# Shaping a minibinder against a bacterial glycerate kinase

The target was glycerate kinase from Propionibacteriaceae: MRVVIASDALAGLEPAASSEVIARAFAERGVSVAVVPLAATGRALREGIATSAPDHVVAAPSTSEDLGDLLRGDPARLVLDLTAIRVDDLGRGALVGADPAAELAEIARRWRARELVALVPDDQVGQEFTGLNGFASTQLRSEGADLTAVLAADAEAGRWAALLGIDPAPGAGAARGLGLLVQGAGGTVTDPLSFLVDRFGLAATIAQADLVVTGAESLDFHALGGPVVKRVAAMASEALRPVIAVVGRNFVSARELRLGGFETAYPLVPGGSEENPTPERLAEVAAHVARTWQW

The starting design was this 87-residue minibinder: MDDDDESGSYTRIYYDPIKFKDDDDDDDDFFLAKITVTFNSKTKSLSVSVDADAADLDDPKVRAKISAAVDEALSSFLSGNPFLDDD

Predicted structure:
């Protein structure tokens, strides 16, 4: 029997540690296990990148000027965490010369033989740069910009792309338009989980598994356990593999779980409990899960 | 025309249970050897990291089992198998 454990943080443990607790329970029973720790943000994401792609420099610039310094740097491989950056200058501060297009072309030449990846929120990976579906009409509008401000930002974005000589591709609108600069430098725009899934080979692993186990602190109808659980369940469903969840708390019915693609879920504590799930409770539940699903 | 296999796994983590006794069907006393294998298709570099804490590394039988676990993990990785148990 082959089991893949692909979990988010759980029971106060980071994804690698929480997945390992579950893996131990199966391995102690002679089950063949694979572990793919996942996270969409923060320190856990950076640890996942360091494990899966240790030759990459990882940085999270907070300003356009910091982004520019990183683009002019010398690492052979760079991952830019743009998931939390909030700038409104379209990356203008990254380009310091009198001719921004020529400067960006030089940056692009330097990155041609290297690897540049920008991580953005999942829902922005295909974000268009301008127009009705551009970042101004979606992201800025949703943040409360009035129509006059949206139209002005959209027009300014178009002028910026024209100045740089870039024909925006899907993703150029990511991170409030910073995706354009990344594309112009020769980089790619993706989301954290797609990066980790690719570098850990999760799709191939699920295709060879008999059971997929995922986990997160809670499972509810609106978020369904968050981006890790959603991604793993979708991949398991596409591969026609059974998926179960180990969760801190479960707020969904058995019917809702099956509509989400799960065989079942195993909570560490009752949904209404004020107790915090613990690593010891995770080990107890994981042992029960391993006994139940061992064949 | 296709190095699209290069978009596959760069890193896999293997777990191999290491037992402290020769004969134990019902022995719950063992640890996992955590073997991380990383391949970078652009630099053509391969690295292996082993975490087998709690192992008595002064015991030559333990060292031999860890060495065998590493060999199996490398064989599985190179054959594209994300699991230690063969096919």
């Amino acid at each position: 029997m082959r089991v893949v454990i692909a979990s988010d943080a759980l029971a106060g443990l980071e994804p690698a540690a929480s997945s390992e607790v579950i893996a131990r329970a199966f391995a102690e029973r002679g089950v063949s296990v694979a572990v793919v720790p996942l996270a969409a943000t923060g320190r856990a994401l950076r640890e996942g990148i360091a494990t899966s792609a240790p030759d990459h420099v990882v940085a999270a610039p907070s300003t356009s000027e910091d982004l520019g310094d990183l683009l002019r740097g010398d690492p052979a491989r760079l991952v830019l965490d743009l998931t939390a950056i909030r700038v409104d200058d379209l990356g203008r501060g990254a380009l310091v010369g009198a001719d921004p297009a020529a400067e960006l072309a030089e940056i692009a030449r330097r990155w041609r033989a290297r690897e540049l990846v920008a991580l953005v929120p999942d829902d922005q990976v295909g974000q268009e740069f301008t127009g009705l579906n551009g970042f101004a009409s979606t992201q800025l509008r949703s943040e409360g910009a009035d129509l006059t401000a949206v139209l002005a930002a959209d027009a300014e974005a178009g002028r910026w792309a024209a100045l740089l000589g870039i024909d925006p591709a899907p993703g150029a609108g990511a991170a409030r338009g910073l995706g354009l600069l990344v594309q112009g430098a020769g980089g790619t725009v993706t989301d954290p989980l797609s990066f980790l899934v690719d570098r850990f080979g999760l799709a191939a692993t699920i295709a060879q598994a008999d059971l997929v186990v995922t986990g997160a602190e809670s499972l509810d109808f609106h978020a369904l356990g968050g981006p890790v659980v959603k991604r793993v369940a979708a991949m398991a469903s596409e591969a026609l593999r059974p998926v179960i969840a180990v969760v801190g708390r479960n707020f969904v019915s058995a019917r809702e779980l099956r509509l989400g693609g799960f065989e079942t879920a195993y909570p560490l504590v009752p949904g209404g409990s004020e107790e915090n799930p613990t690593p010891e409770r995770l080990a107890e539940v994981a042992a029960h899960v391993a006994r139940t699903w061992q064949w | 025309m296709d190095d699209d296999d290069e978009s596959g796994s760069y890193t896999r983590i293997y777990y191999d249970p290491i037992k402290f006794k020769d004969d134990d069907d019902d022995d719950d006393d063992f640890f996992l050897a955590k073997i991380t294998v990383t391949f970078n298709s652009k630099t053509k570099s391969l690295s292996v990291s082993v975490d087998a804490d709690a192992a008595d590394l002064d015991d030559p039988k333990v060292r031999a089992k860890i060495s065998a676990a590493v060999d199996e993990a490398l064989s599985s990785f190179l054959s594209g198998n994300p699991f230690l148990d063969d096919d």

The site centred on a target strand running through S32, V33, A34 and V35. Around it lay a helix bearing E20, R24 and E28, a helical stretch from D198 to Q208, and a patch around S52 and D55. The starting binder met this surface with its first two strands and with loop residues near both ends of its chain.

Each candidate was built on the running best and compared with it. All structures and outcomes here were computed, and none was measured in a laboratory.

## 1. F83P + D85S

F83P + D85S ranked worse than the starting design and was dropped. In the binder's C-terminal loop, F83 had nestled among target residues including R2, V33, A34, T205 and Q208, while D85 had grazed R2 and S32. Neither replacement kept a lasting contact, and the binder shifted. Losing the large aromatic ring was the likelier cause, although the changes were not separated.

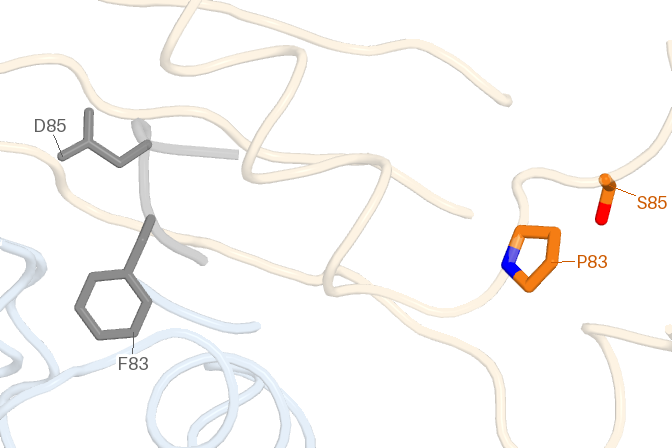
F83P + D85S, with the old binder laid onto the new pose, old side chains gray and new ones orange; target residues, blue in the close-ups, are too distant to appear here. Each close-up shows one of several predicted models, with close polar atoms joined by dashes; only those that persist from model to model count as bonds in the text.

## 2. S7G + Y10K

With S7G + Y10K, the design ranked far worse, so the start remained the running best. Both sat in the binder's N-terminal loop, where Y10 had rested against target R199 and S7 had no regular partner. The candidate could not be placed reliably on the target. Lysine may have been repelled by the arginine, or glycine may have loosened the loop.

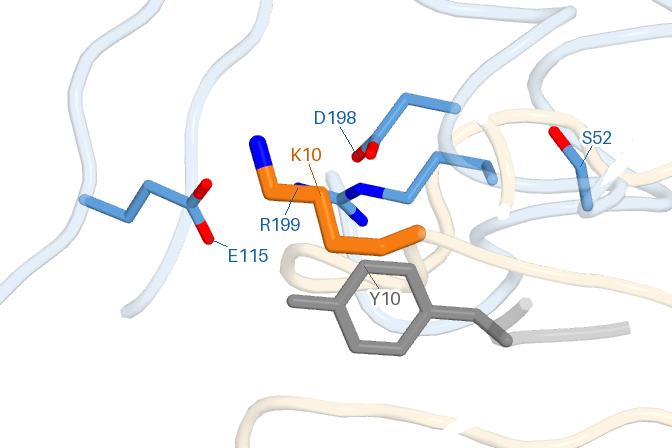
Y10K laid onto the earlier design's pose, with target S52, E115, D198 and R199.

## 3. Y10V + N40D

Y10V + N40D ranked better and became the running best. The binder's compact V10 only brushed target R199, F200 and G201. On its second strand, N40 had hydrogen-bonded to target D55, whereas D40 formed a salt bridge with target R77 at the price of sitting near D55's like charge. Binder P17 also gained contact with target A27. The salt bridge may have outweighed the repulsion, or valine may have suited the loop better.

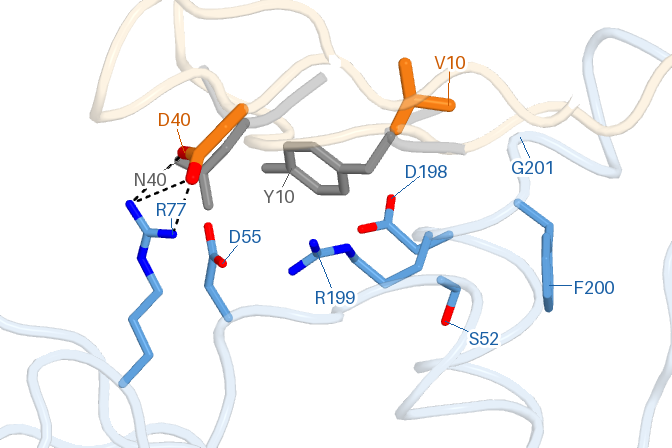
Y10V + N40D, with target S52, D55, R77 and D198 through G201.

## 4. S9T + V10Y

Combining S9T with the reversal V10Y gave a candidate that ranked far worse and was discarded. Locally, contact increased: binder T9 met target A53, and the tyrosine lay against target D198 and R199. Farther off, binder I13 lost target P37 and binder K42 lost target R77. The bulkier loop may have gained its contacts at the expense of the wider fit.

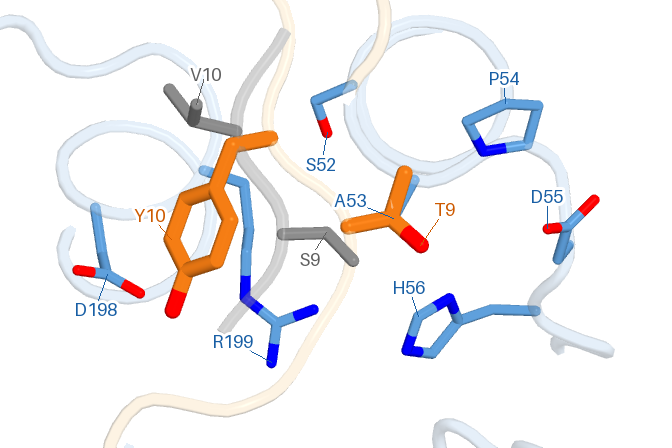
S9T + V10Y, with target S52 through H56, D198 and R199.

## 5. S7D + P82E

The pair S7D + P82E ranked far worse and was not kept. Binder P82 had leaned on target T205 and Q208, while binder S7 had made no consistent contact. No trustworthy arrangement of the complex emerged. Possibly glutamate was a poor substitute for the small nonpolar ring, or more negative charge burdened an already acidic binder.

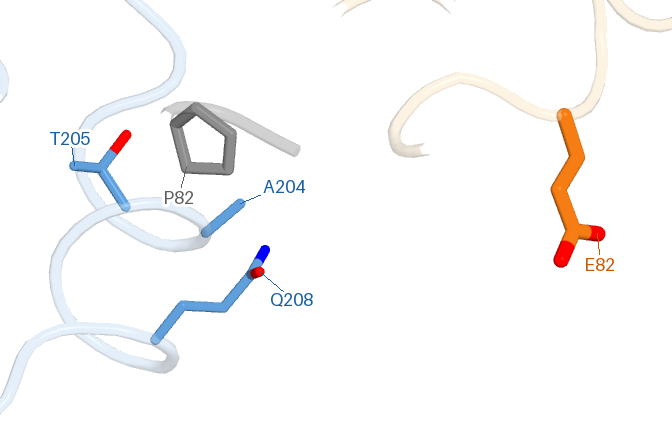
P82E laid onto the earlier design's pose, with target A204, T205 and Q208.

## 6. T11M + L32Y

T11M + L32Y ranked far worse, leaving the running best in place. On the binder's first strand, T11 had fitted against target S52 and F200 and hydrogen-bonded to the backbones of S52 and R199. On the second, L32 had touched target R24. The new binding geometry was uncertain, but methionine lacks threonine's hydroxyl, and either larger side chain could have crowded the interface.

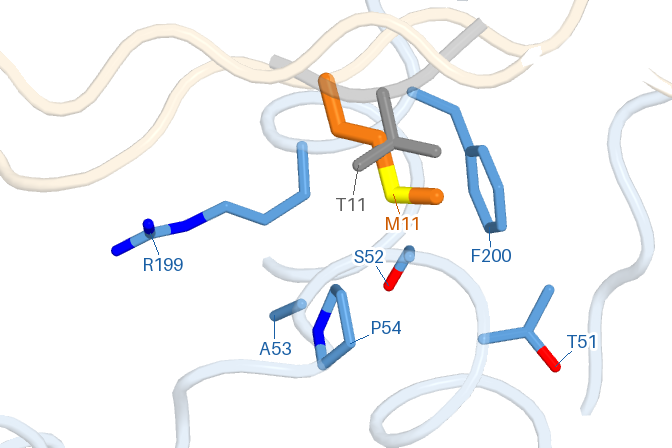
T11M, with target T51 through P54, R199 and F200.

## 7. S9T + Y15M

The candidate carrying S9T + Y15M ranked better, and both changes went forward. Binder Y15, on the first strand, had contacted target E20 and V35. Methionine kept these and reached A23 and V33, suggesting that a flexible nonpolar chain fitted better between the target's helix and strand. Binder I13 gained a backbone hydrogen bond with target V35, and binder S7 engaged target D198 and R199.

Binder T9, like the serine, made only glancing contacts. Since S9T had also appeared in candidate 4, it evidently did not settle the outcome alone.

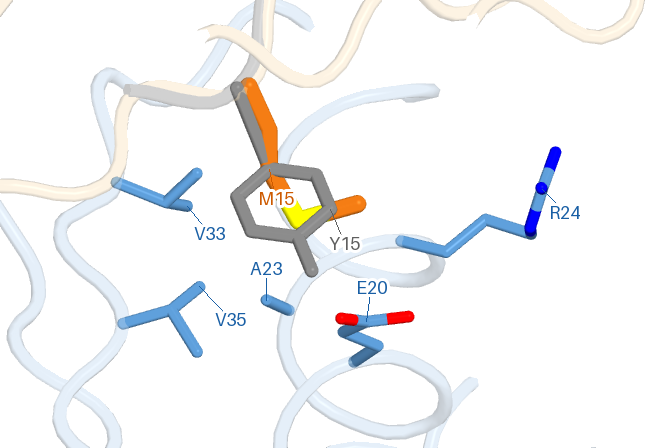
Y15M, with target E20, A23, R24, V33 and V35.

## 8. S41R + P82G

S41R + P82G ranked far worse and was set aside. It put a long, positive side chain at binder loop position 41, previously without a stable target contact, and removed the proline ring beside target T205 and Q208. The modelled placement was too doubtful for contacts to explain the result.

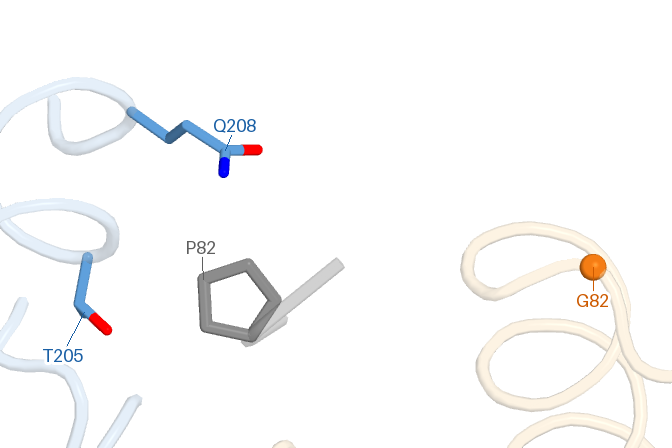
P82G laid onto the earlier design's pose, with target T205 and Q208.

## 9. P82G + D86L

P82G + D86L ranked better and took over as the running best. Binder G82 traded proline's packing for a hydrogen bond from its backbone to target Q208, perhaps allowed by glycine's flexibility. Binder position 86 had no lasting contact before or after. Elsewhere, binder T9 met target G201 and binder V10 bonded to the backbone of target R199, though binder S7, I13 and M15 each lost some packing.

Because P82G was acceptable here, S41R became the main suspect in candidate 8.

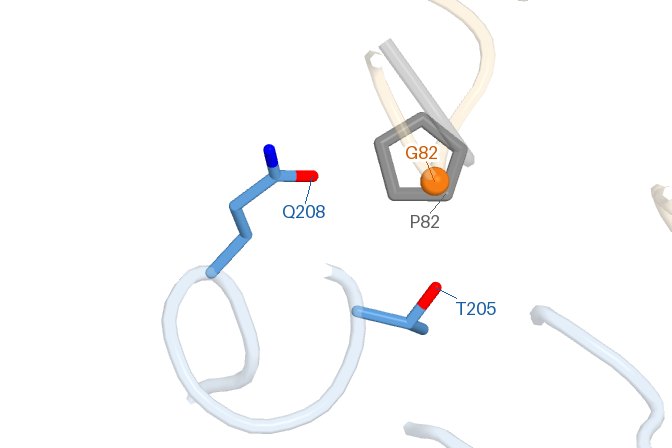
P82G, with target T205 and Q208.

## 10. D16L + S41R

After D16L + S41R, the design ranked worse, and neither change was retained. Binder D16, on the first strand, had touched and hydrogen-bonded to target S32. Leucine, with no polar side-chain group, lost that link. Binder R41 formed a salt bridge with target D198 but also approached the positive R199. The missing bond or the repulsion could have been responsible.

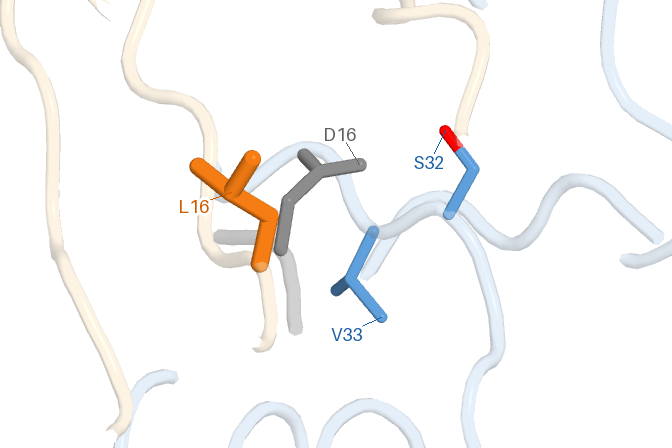
D16L, with target S32 and V33.

## 11. T11S + F83V

Shrinking two side chains through T11S + F83V produced a candidate that ranked far worse, so the running best stood. Its position on the target was unresolved. Serine kept the hydroxyl of binder T11 but lacked the methyl group that probably helped it fit against target S52 and F200. Valine was likely too short to span the gap from target V33 to Q208 as binder F83 had. Either loss might have sufficed.

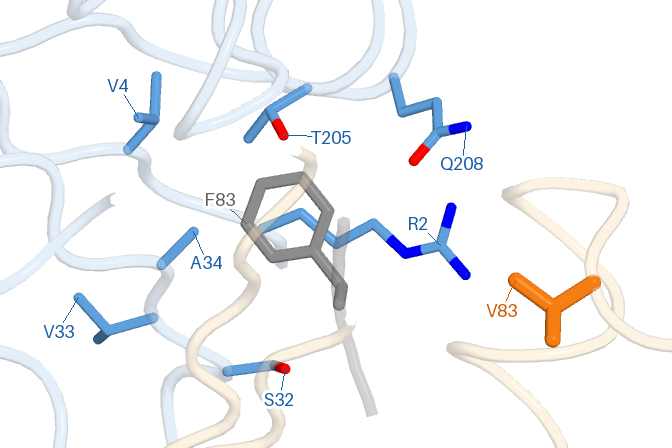
F83V laid onto the earlier design's pose, with target R2, V4, S32, V33, A34, T205 and Q208.

## 12. L78K + N81E

L78K + N81E ranked about the same and was not adopted. Position 78, in the binder's helix, had no regular target partner in either form. In the following loop, N81 had skimmed target R2 and Q208, and E81 formed a salt bridge with R2. Meanwhile, binder T9 and V10 lost their links to target G201 and R199. These effects may have cancelled, or the bridge may have been worth little in competition with water.

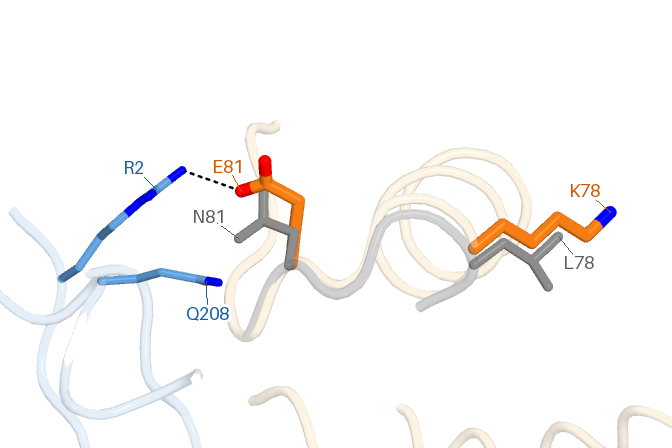
L78K + N81E, with target R2 and Q208.

## 13. L32I + F39K

With L32I + F39K, both on the binder's second strand, the candidate ranked better and became the running best. Binder I32 covered target R24, A27 and E28 just as leucine had, and binder K39 only grazed target D55, where phenylalanine had made no steady contact. These contacts explained little. The benefit may have been indirect: binder S41 gained hydrogen bonds to target D55 and binder V10 reached target S52, although binder D40 lost its salt bridge and binder M15 its packing against target V33.

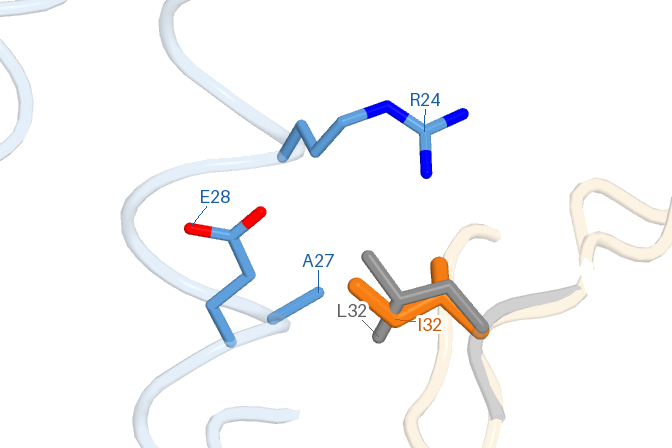
L32I, with target R24, A27 and E28.

## 14. I32L + G82P

The double reversal I32L + G82P ranked far worse, so isoleucine and glycine stayed. Binder L32 held only target R24, giving up A27 and E28. Binder P82 again leaned on target T205 and Q208, without glycine's hydrogen bond. Binder T9 and V10 also lost contacts, and renewed packing by binder I13 and M15 apparently could not compensate.

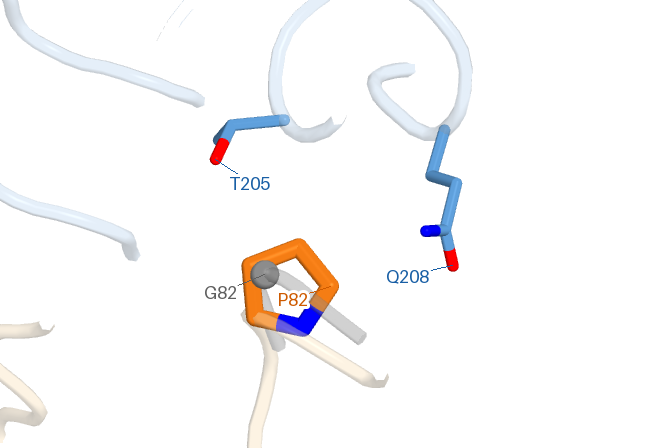
G82P, with target T205 and Q208.

## 15. Y14F + L84V

Y14F + L84V ranked far worse and was rejected. Position 14, on the binder's first strand, brushed target V33 with either ring, while binder V84 turned a faint loop contact with target S32 into a backbone hydrogen bond. Nothing local accounted for so large a drop. Contacts were reshuffled elsewhere, and the loss of binder V10's links to target S52 and R199 may have contributed.

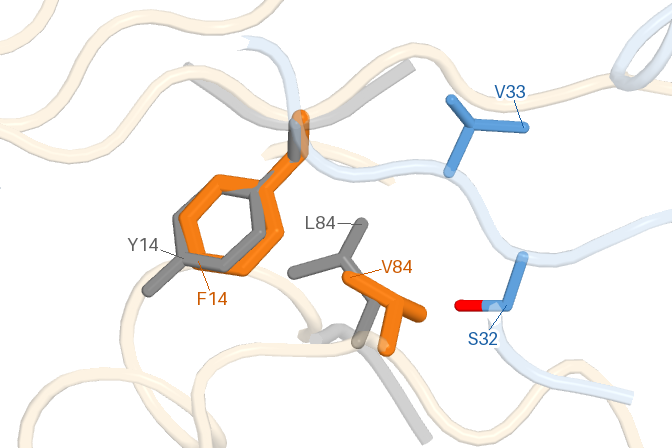
Y14F + L84V, with target S32 and V33.

## 16. E6R + L84F

The changes E6R + L84F ranked far worse, and the running best was unchanged. Both binder loop residues had been peripheral, E6 lightly touching target A204 and L84 target S32. No dependable complex was predicted, and those slight contacts did not reveal whether the charge reversal or the larger ring was to blame.

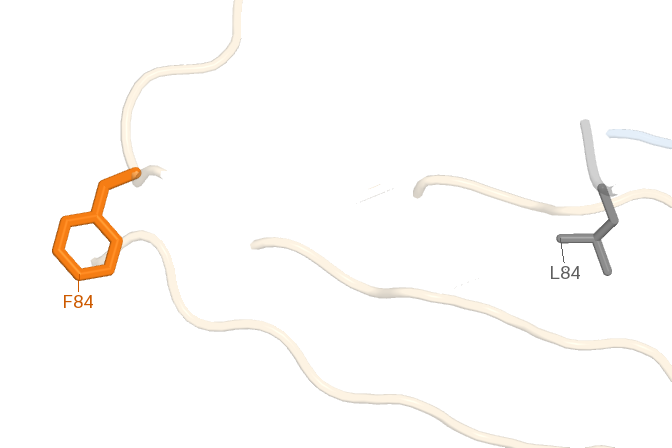
L84F laid onto the earlier design's pose, with no target residue near enough to be drawn.

## What this target wants from a binder

The overall best was candidate 13: MDDDDESGTVTRIYMDPIKFKDDDDDDDDFFIAKITVTKDSKTKSLSVSVDADAADLDDPKVRAKISAAVDEALSSFLSGNGFLDLD

It carried S9T + Y10V + Y15M + L32I + F39K + N40D + P82G + D86L, ranked far better than the start, and had a confidently predicted interface.

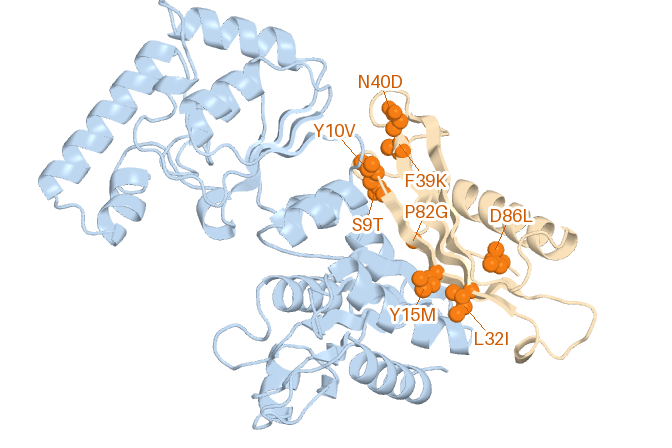
The whole final complex, with the target pale blue, the binder pale orange and side chains that differ from the start as orange spheres.

The predictions favored a binder held by backbone hydrogen bonds, from its I13 and M15 to target V35 and V33, and from its V10 and T11 to target R199. Along that stretch of the binder, they favored compact valine at 10, threonine at 11 for both hydrogen bonding and packing, flexible methionine at 15, and aspartate at 16 to bond with target S32. Beyond it, binder I32 lay against the target helix around R24, and small, polar binder S41 bonded to target D55. In the binder's C-terminal loop, they favored glycine at 82, offering its backbone to target Q208, followed by phenylalanine at 83 to fill the space between the target's strands and helix.

Since changes came in pairs, these individual preferences remain inferences. On that evidence, the predictions argued against shrinking binder F83, resizing T11, putting lysine or tyrosine at 10 or arginine at 41, and replacing L84 with valine or phenylalanine. A new salt bridge was no guarantee of a better rank, and it had to be weighed against nearby like charges and contacts lost across the rest of the interface.